# Editing a helical minibinder against a YigZ family protein

The target was a YigZ family protein from an unclassified Shewanella.

Target sequence: MIESYYVPIEEVRFEEEIKQSRFISFVFPVNNADDFSQKLADIRKSWPNACHYCYAARFGAPDNDVLIKSSDDGEPAGSAGRPMLALLSGSQLGEVGTIVVRYYGGTKLGVGGLVRAYTAGVRQCLLDVPKREKQLRYPASLNCAYNELNDIDYLLNKFDAVIIDKQFGATIELTFEISLSQWPLLMAAVVSQFQGRLRLIALSPRLQ

Starting binder sequence: MDEEMRKKKRKQMIKIIEEFAELFEKADELAVEQLEALGGGSEEAVEAFIENYFSLMKMYMKAMRRQLEEVLQ

Structure prediction before any mutation:
């Protein structure tokens, strides 16, 4: 099971002229269809009156072949969006989108020429894009006594959990996130060290 | 939805189910070890163990459901 993958941090752009046509390629972070649609609208506004706005996206993890999108936007079938998607798939990035804007310059490209033209700038953007490692975590909570906090902090850090919140009352309520593979290891350590007194509570992840 | 997309979705769903089956198996093996280690522990320790185990299973089922639902849209 993939529990981490790289994601782009920010947009990169590459512009070139091929056979008198101008191609402006964008690669950017995106993880849902609505944000992609907004990005496309922003590009259409900033780069108006182009002949084609071709695109591809992978909204999920690199191995998720369902949360994908592509369009040739009036170019010959298979000449733009699908080649662009293939580049994203080969990049090992997740949550990534690409758009290529074309201003026609009067010289026709054959299908092979279009494939090369629509992928050249995207390839350059993928080489240049800054990226970070994203960890997939799920929310949980526990309650501990004040004299247990240092030991709990150590265990949470040992199992790569991230503390989101601490609520200080009669006891301390900790809210944290942890990966699915690390949860049973944390549970085993907590049970062992606190002789079964402490309870880890699964919180509901929001569907988004 | 065309036939190729249906096949792709089915393949992704099978992959998710198989990955979670492995997670469940590993978690259950560890849970058995923990219960054996409790030995002569108090009734409170056993009850807390059961609640922790149930909480883990609940999270795994919710995570699996979320991932399967993302495939279906």

All structures and outcomes described here came from computation, and none was measured in an experiment.

## The helix faces around target residues 180 to 188

Trial 1 introduced F20Y/Q34Y/Y60T and ranked far worse than the starting design. On the binder's first helix, Phe20 had rested against target Met1 and Leu180, and Gln34 against target Ala188. On its second helix, Tyr60 had both leaned on target Leu180 and hydrogen-bonded to that residue's backbone. The variant could not be placed reliably on the target. Threonine was probably too short to do the tyrosine's work, but the other edits could have contributed.

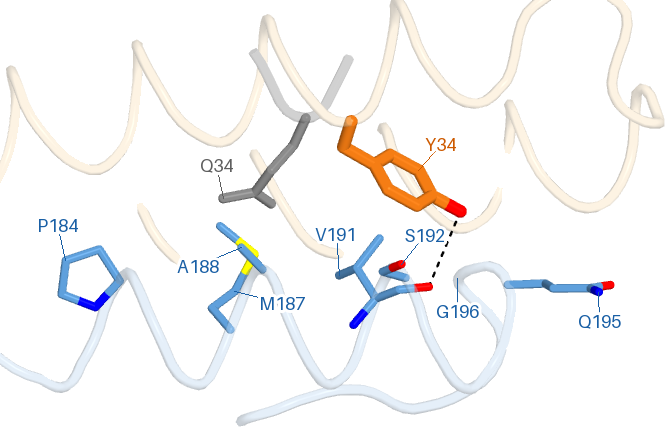
Q34Y is shown near target Met187, Ala188 and Val191, with the old side chain in gray, the new one in orange and target residues in blue. In every panel, a dashed line is a polar contact in that particular model; the text counts only contacts that most of the models share.

Trial 2, N52Y/Y60I/V71F, also ranked far below the start. Binder Asn52 had hydrogen-bonded to the backbone of target Leu198 and Leu200, while binder Val71 had touched target Val66. No dependable arrangement of the complex emerged. A small amide can donate and accept hydrogen bonds at close range, a geometry that tyrosine cannot copy, although the loss of binder Tyr60 offered a second explanation.

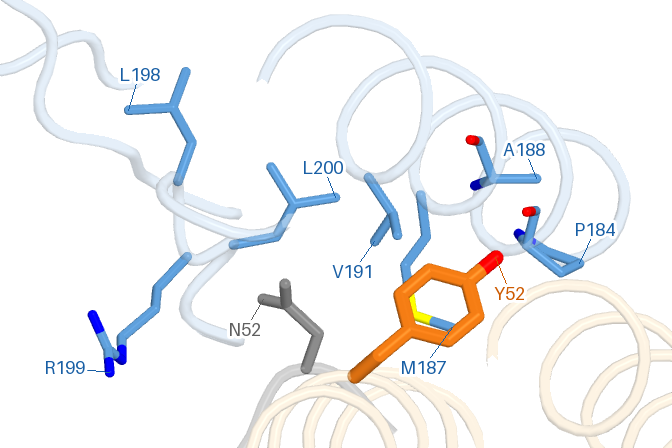
N52Y is shown near target Met187, Leu198, Arg199 and Leu200, with the variant laid onto the earlier design's pose.

In trial 3, L56T left the ranking about where it was and was not kept. Binder Leu56 had nestled against target Trp183, Pro184 and Met187. Threonine reached only Trp183 but formed a hydrogen bond with it. Elsewhere, binder Met59 gained contact with target Leu180, while binder Ala27 and Leu30 lost some packing. The gains may have offset the smaller nonpolar contact.

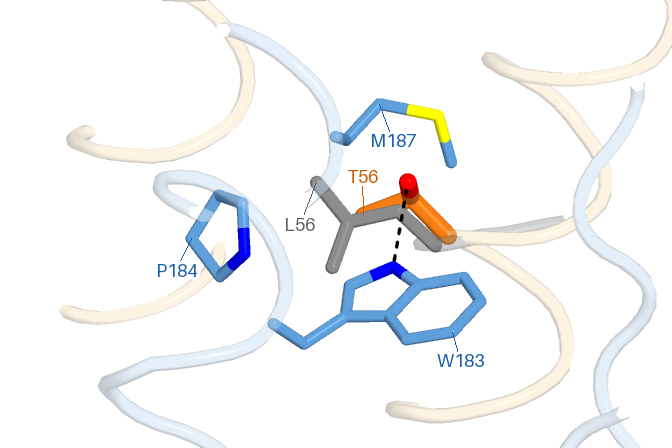
L56T is shown with target Trp183, Pro184 and Met187.

E51Q/A63G/R66F, in trial 4, ranked lower than the start. Binder Glu51 had formed a salt bridge with target Arg199, which the neutral glutamine only grazed. Binder Ala63 had met target Tyr138 and Leu180, whereas glycine kept just a faint touch on Tyr138. The new Phe66 spread over target Pro205, Arg206 and Leu207, but that apparently did not make up for the lost charge pair, the missing methyl group or glycine's tendency to loosen a helix.

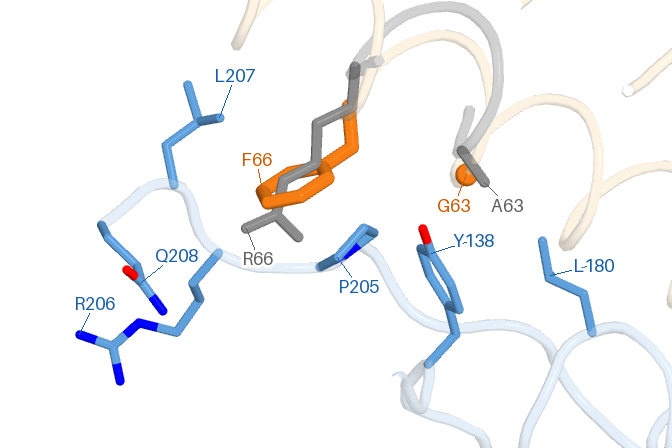
R66F and A63G are shown with target Tyr138, Leu180, Pro205, Arg206 and Leu207.

Trial 5 paired L30G/Y60S and ranked far worse, so the start remained the best design so far. Binder Leu30 had covered target Pro184, Leu185 and Ala188, and glycine offered no side chain to replace it. The variant had no trustworthy placement. Replacing binder Tyr60 had now accompanied this result three times, which suggested an anchoring role, though no trial had changed it alone.

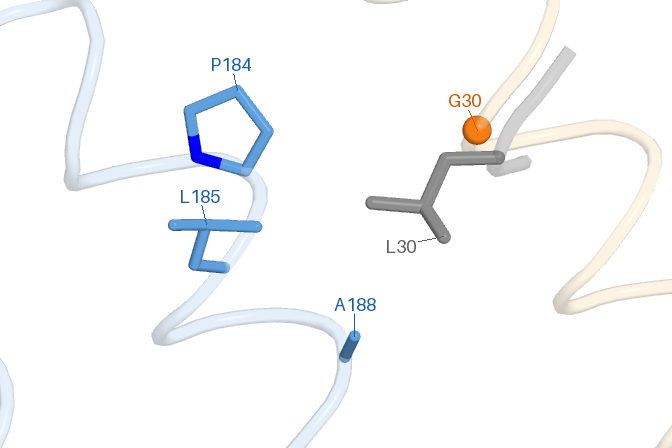
L30G is shown with target Pro184, Leu185 and Ala188.

## The target loop from Gly196 onward and the binder's edges

With E44Q/A48V, trial 6 ranked better and became the best design so far. Binder Ala48 had only brushed target Gly196 and Arg199, but valine settled against both and against Arg197. Arginine has a stretch of hydrocarbon below its charged tip, which can suit a small nonpolar neighbour. Binder Glu44 had scarcely reached target Gly196, and glutamine made no lasting contact. The valine was thus the likelier contributor, but the edits were not separated, and both were carried forward.

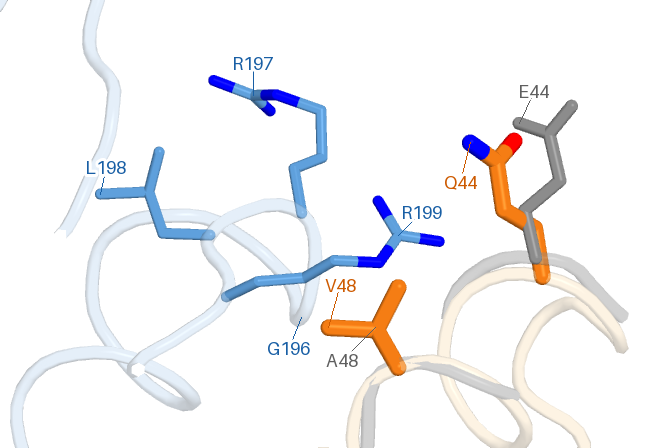
A48V and E44Q are shown with target Gly196, Arg197, Leu198 and Arg199.

Trial 7 tested M59L, which ranked level with the best design so far and was set aside. Binder Met59 had lain against target Tyr138, Trp183 and Ala202. Leucine kept the aromatic partners and exchanged Ala202 for target Leu180. Although binder Phe49 and Ser55 each gave up some contact, a nonpolar side chain of similar size seemed to serve about equally well here.

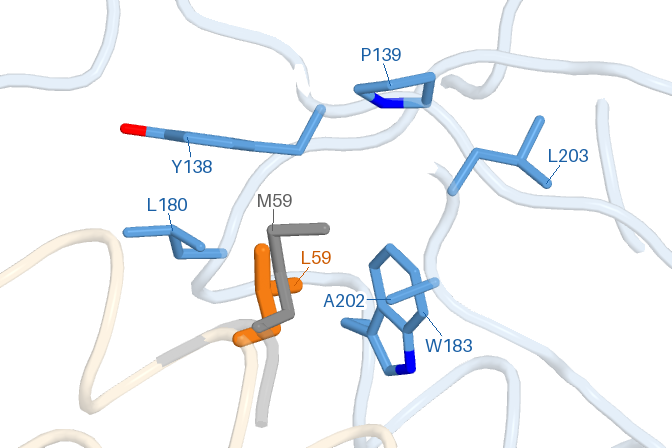
M59L is shown among target Tyr138, Leu180, Trp183 and Ala202.

G41K made no real difference to the ranking in trial 8 and was not retained. Position 41 sat in a binder loop, where neither glycine nor lysine held any consistent contact with the target. The added charge presumably had nothing to pair with.

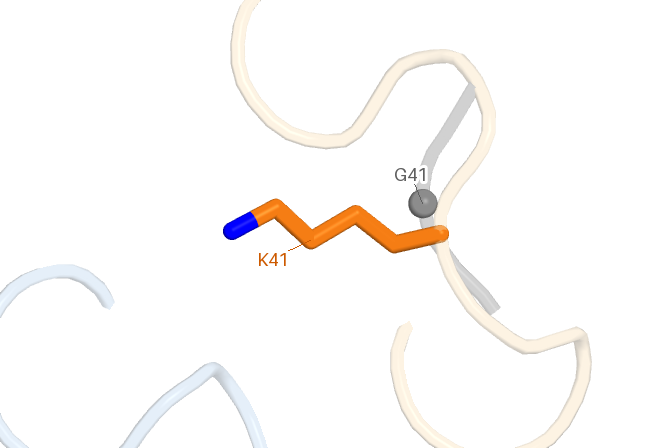
G41K is shown with no target residue close enough to be drawn.

Trial 9 combined E33D/S55Q/K62A and ranked higher, so all three edits entered the best design so far. Binder Ser55 had hydrogen-bonded to the backbone of target Leu200 and Ala202. The longer glutamine kept the Ala202 bond and lay along target Leu200 and Ile201, joining a polar tip to extra packing. Binder Lys62 lost its hydrogen bond to target Ser204 on becoming alanine, and position 33 had no stable partner before or after. Binder Phe49, Leu56 and Met59 also gained nonpolar contacts. Gln55 was a plausible cause of the improvement, but its share was not isolated.

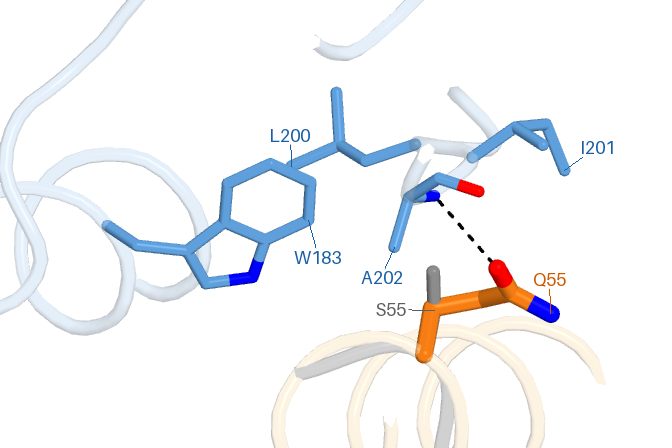
S55Q is shown with target Trp183, Leu200, Ile201 and Ala202.

In trial 10, Q73G was expected neither to help nor to hurt, and it was dropped. The binder's last residue did not engage the target steadily in either form. Small shifts in the contacts of binder Gln12 and Leu23 had no evident net effect.

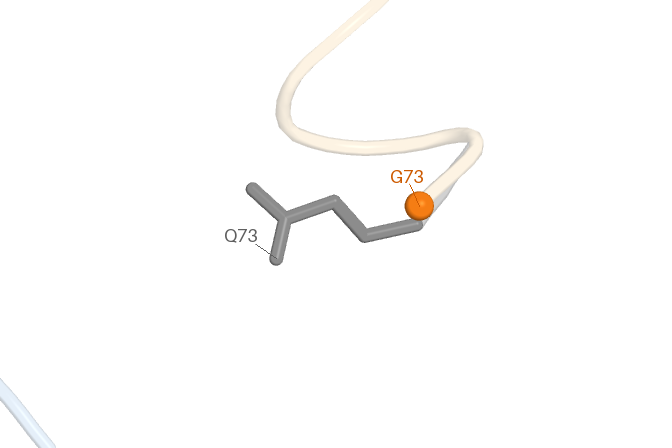
Q73G is shown without target residues, as none lay near enough.

## The patch at target Tyr138 and the loop around Asp63

Trial 11, K15R/M59A, ranked worse and was discarded. Binder Lys15 had formed a salt bridge with target Asp63 and a hydrogen bond to its backbone, and arginine kept only the hydrogen bond. Binder Met59 had spanned target Tyr138, Leu180, Trp183 and Ala202, whereas alanine reached only Trp183. Since leucine had been tolerated, an underfilled nonpolar patch was a reasonable explanation, alongside the lost salt bridge.

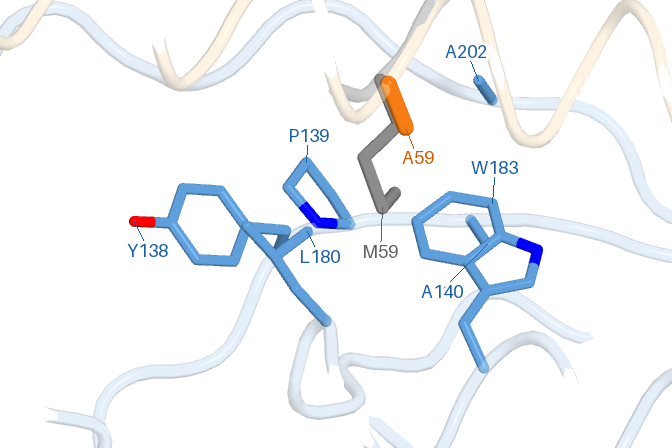
M59A is shown among target Tyr138, Leu180, Trp183 and Ala202.

K15Q/E19L/R66P was expected to hurt in trial 12 and was not adopted. Binder Gln15 hydrogen-bonded to the backbone of target Asp63 and Asp65 but could not keep the salt bridge. Binder Leu19 stayed against target Met1 and removed a negative charge near Asp63, while binder Pro66 met target Leu67. The binder shifted as a whole, and its Lys9, Gln12 and Phe20 lost contacts. Proline lacks the backbone NH that a helix relies on, so distortion may have outweighed any local gains.

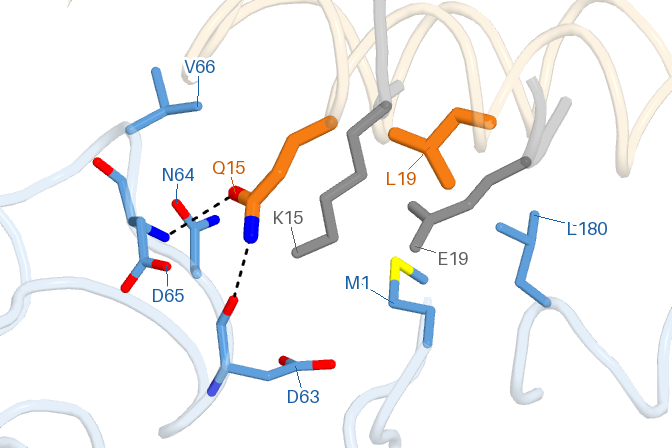
K15Q and E19L are shown with target Met1, Asp63, Asn64, Asp65 and Val66.

Trial 13 made the single edit A63V, which ranked better and was carried forward. Like alanine, binder Val63 sat against target Tyr138 and Leu180. Its extra methyl groups probably filled the space between the ring and the leucine more closely. The contacts alone did not establish this, since the partners were unchanged and the effects elsewhere were mixed: binder Met59 traded target Leu180 for Pro205, and binder Val71 left target Val66.

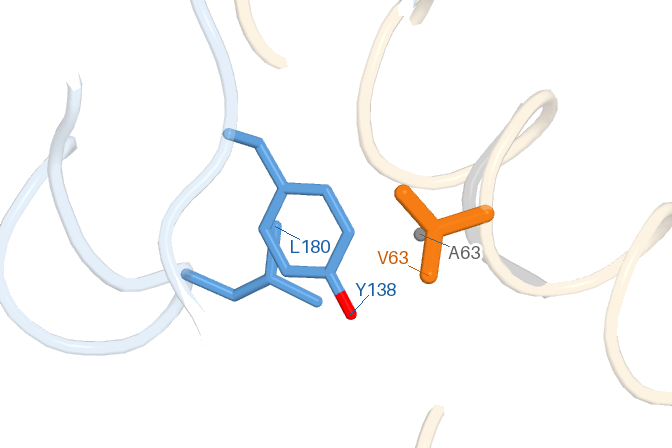
A63V is shown with target Tyr138 and Leu180.

A45L/M59Q/Q67H ranked far below the new best design so far in trial 14. Binder Ala45 had sat against target Gly196, and binder Gln67 had just skimmed target Tyr138. The variant's position was too uncertain for new contacts to be assigned. Glutamine at 59 would put a polar amide where methionine had met the rings of target Tyr138 and Trp183, and leucine at 45 might crowd the target loop. Either could have been responsible.

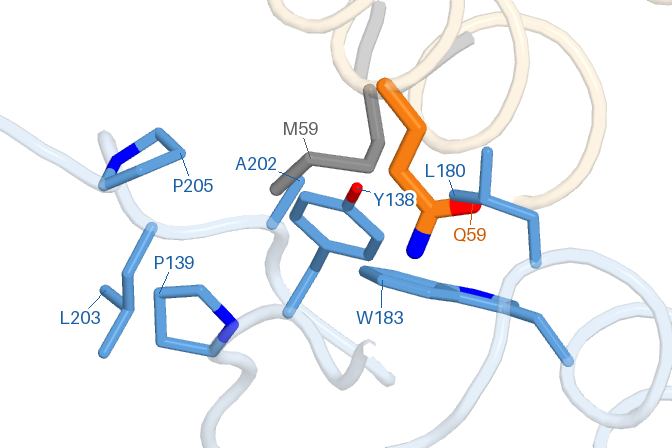
M59Q is shown near target Tyr138, Trp183, Ala202 and Pro205, with the variant superimposed on the earlier design's pose.

## Along the binder's second helix

Trial 15 brought in L56F/R66Y and ranked lower, so neither edit was kept. Binder Phe56 retained target Trp183 and Pro184 but swapped Met187 for Leu180, and position 66 moved from target Pro205 to Leu207. New contacts appeared nearby, yet binder Tyr60 lost its hydrogen bond to the backbone of target Leu180. The bulkier ring at 56 may have disturbed that neighbour, which lay one helical turn away.

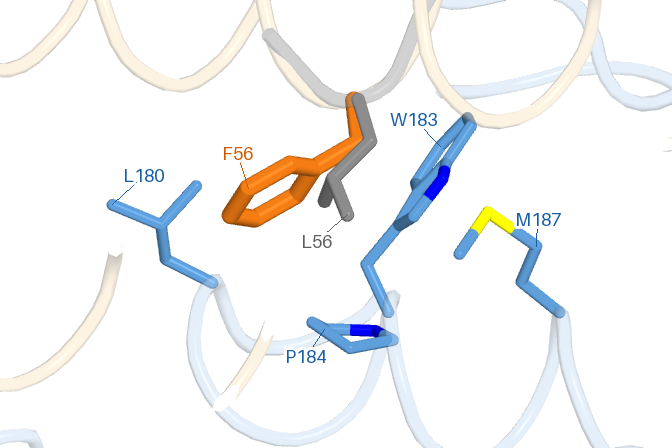
L56F is shown with target Leu180, Trp183, Pro184 and Met187.

On its own, E51W ranked worse in trial 16 and was rejected. Binder Glu51 by then made only glancing contact with target Arg199. Tryptophan lay against that arginine and hydrogen-bonded to the backbone of target Leu200. However, binder Leu23, Ala45 and Met59 parted from target Ser181, Gly196 and Trp183, respectively. The large ring seemed to gain its local contacts at the expense of the wider fit.

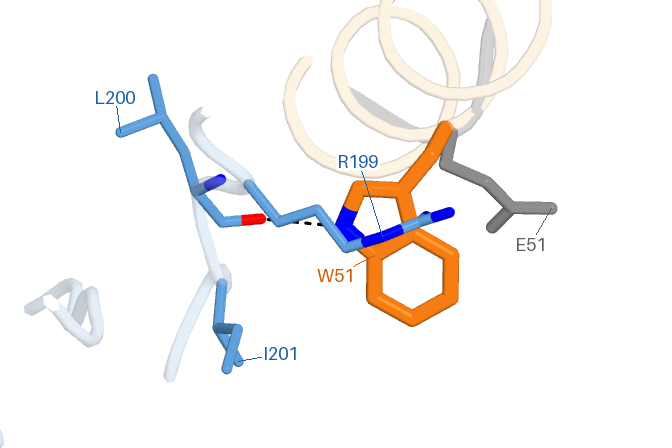
E51W is shown with target Arg199, Leu200 and Ile201.

Trial 17, A27V/E51V/V63P, ranked far lower than the best design so far. Binder Val27 hardly met target Pro184, on which alanine had rested, while binder Val51 leaned on target Arg199. Binder Pro63 still touched target Tyr138 and Leu180, but the binder moved, and its Lys9, Gln12 and Lys15 lost packing against the loop around target Asp63. As in trial 12, a proline within the helix was a likely, though unproven, cause.

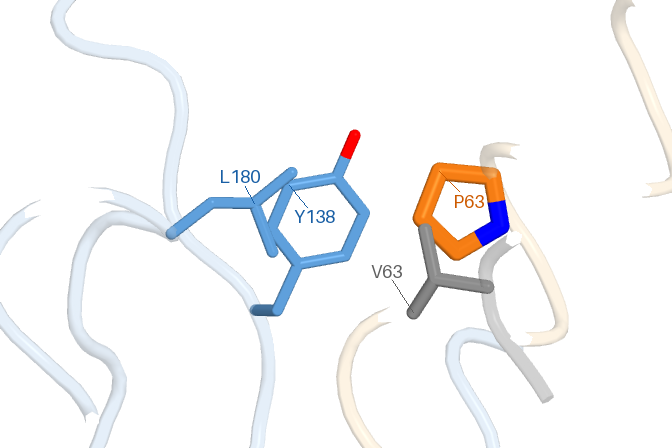
V63P is shown with target Tyr138 and Leu180.

In trial 18, R66E left the ranking essentially unchanged and was not carried forward. Glutamate preserved binder Arg66's contact with target Pro205 and added a salt bridge to target Arg206. Charge pairs near the rim of an interface compete with water, which may explain why this one brought no clear benefit.

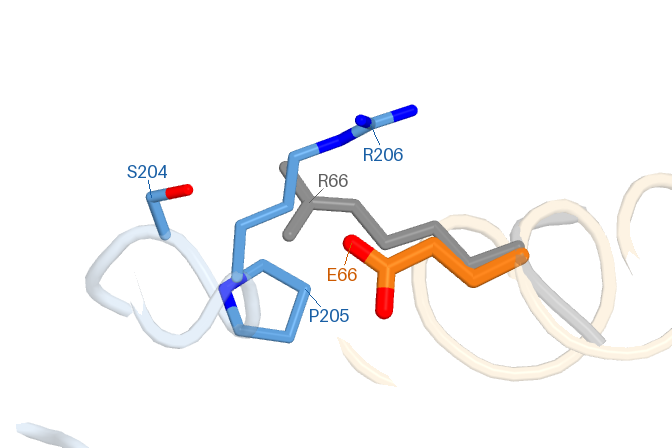
R66E is shown with target Ser204, Pro205 and Arg206.

## The whole interface

The best design overall came from trial 13 and carried E33D/E44Q/A48V/S55Q/K62A/A63V. It ranked far better than the start, and its interface was predicted with confidence.

Final binder sequence: MDEEMRKKKRKQMIKIIEEFAELFEKADELAVDQLEALGGGSEQAVEVFIENYFQLMKMYMAVMRRQLEEVLQ

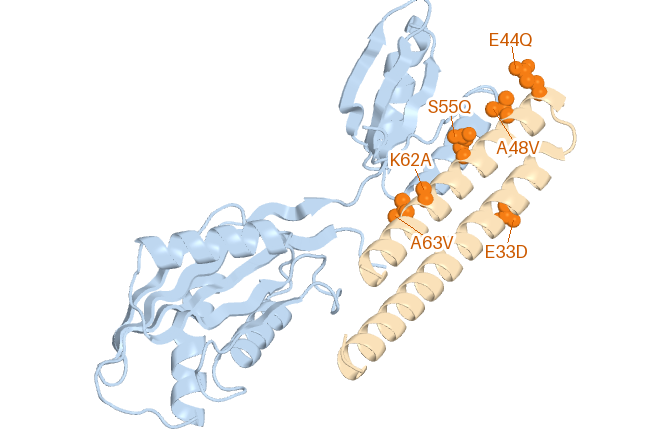
The final complex is shown with the target in pale blue, the binder in pale orange and the side chains that differ from the start as orange spheres.

The predictions favored a binder with a closely fitted nonpolar face over target Tyr138, Leu180, Trp183 and Met187. On the binder, that meant methionine or leucine at 59, valine at 63 and leucine at 56, where threonine was also tolerated. They favored keeping Tyr60, with its ring and its hydrogen bond to the target backbone. Binder Phe20, Leu23, Ala27 and Leu30 extended this face along the first helix, and Lys15 paired with target Asp63.

Along the target loop from Gly196 to Ala202, the favored binder offered compact nonpolar side chains at 45 and 48, and amides at 52 and 55 that hydrogen-bonded to the backbone. Most of these preferences were inferred from grouped edits, and only Val63 improved the ranking in a trial of its own.

The predictions argued against tryptophan at binder position 51 and, less directly, against replacing Tyr60, making position 59 small or polar, putting phenylalanine at 56, or placing proline or glycine within the helices. Edits at loop positions 41 and 73, and a charge reversal at 66, offered little. Added contacts were not enough by themselves, and the predictions favored modest increases in side-chain size that left the rest of the interface seated.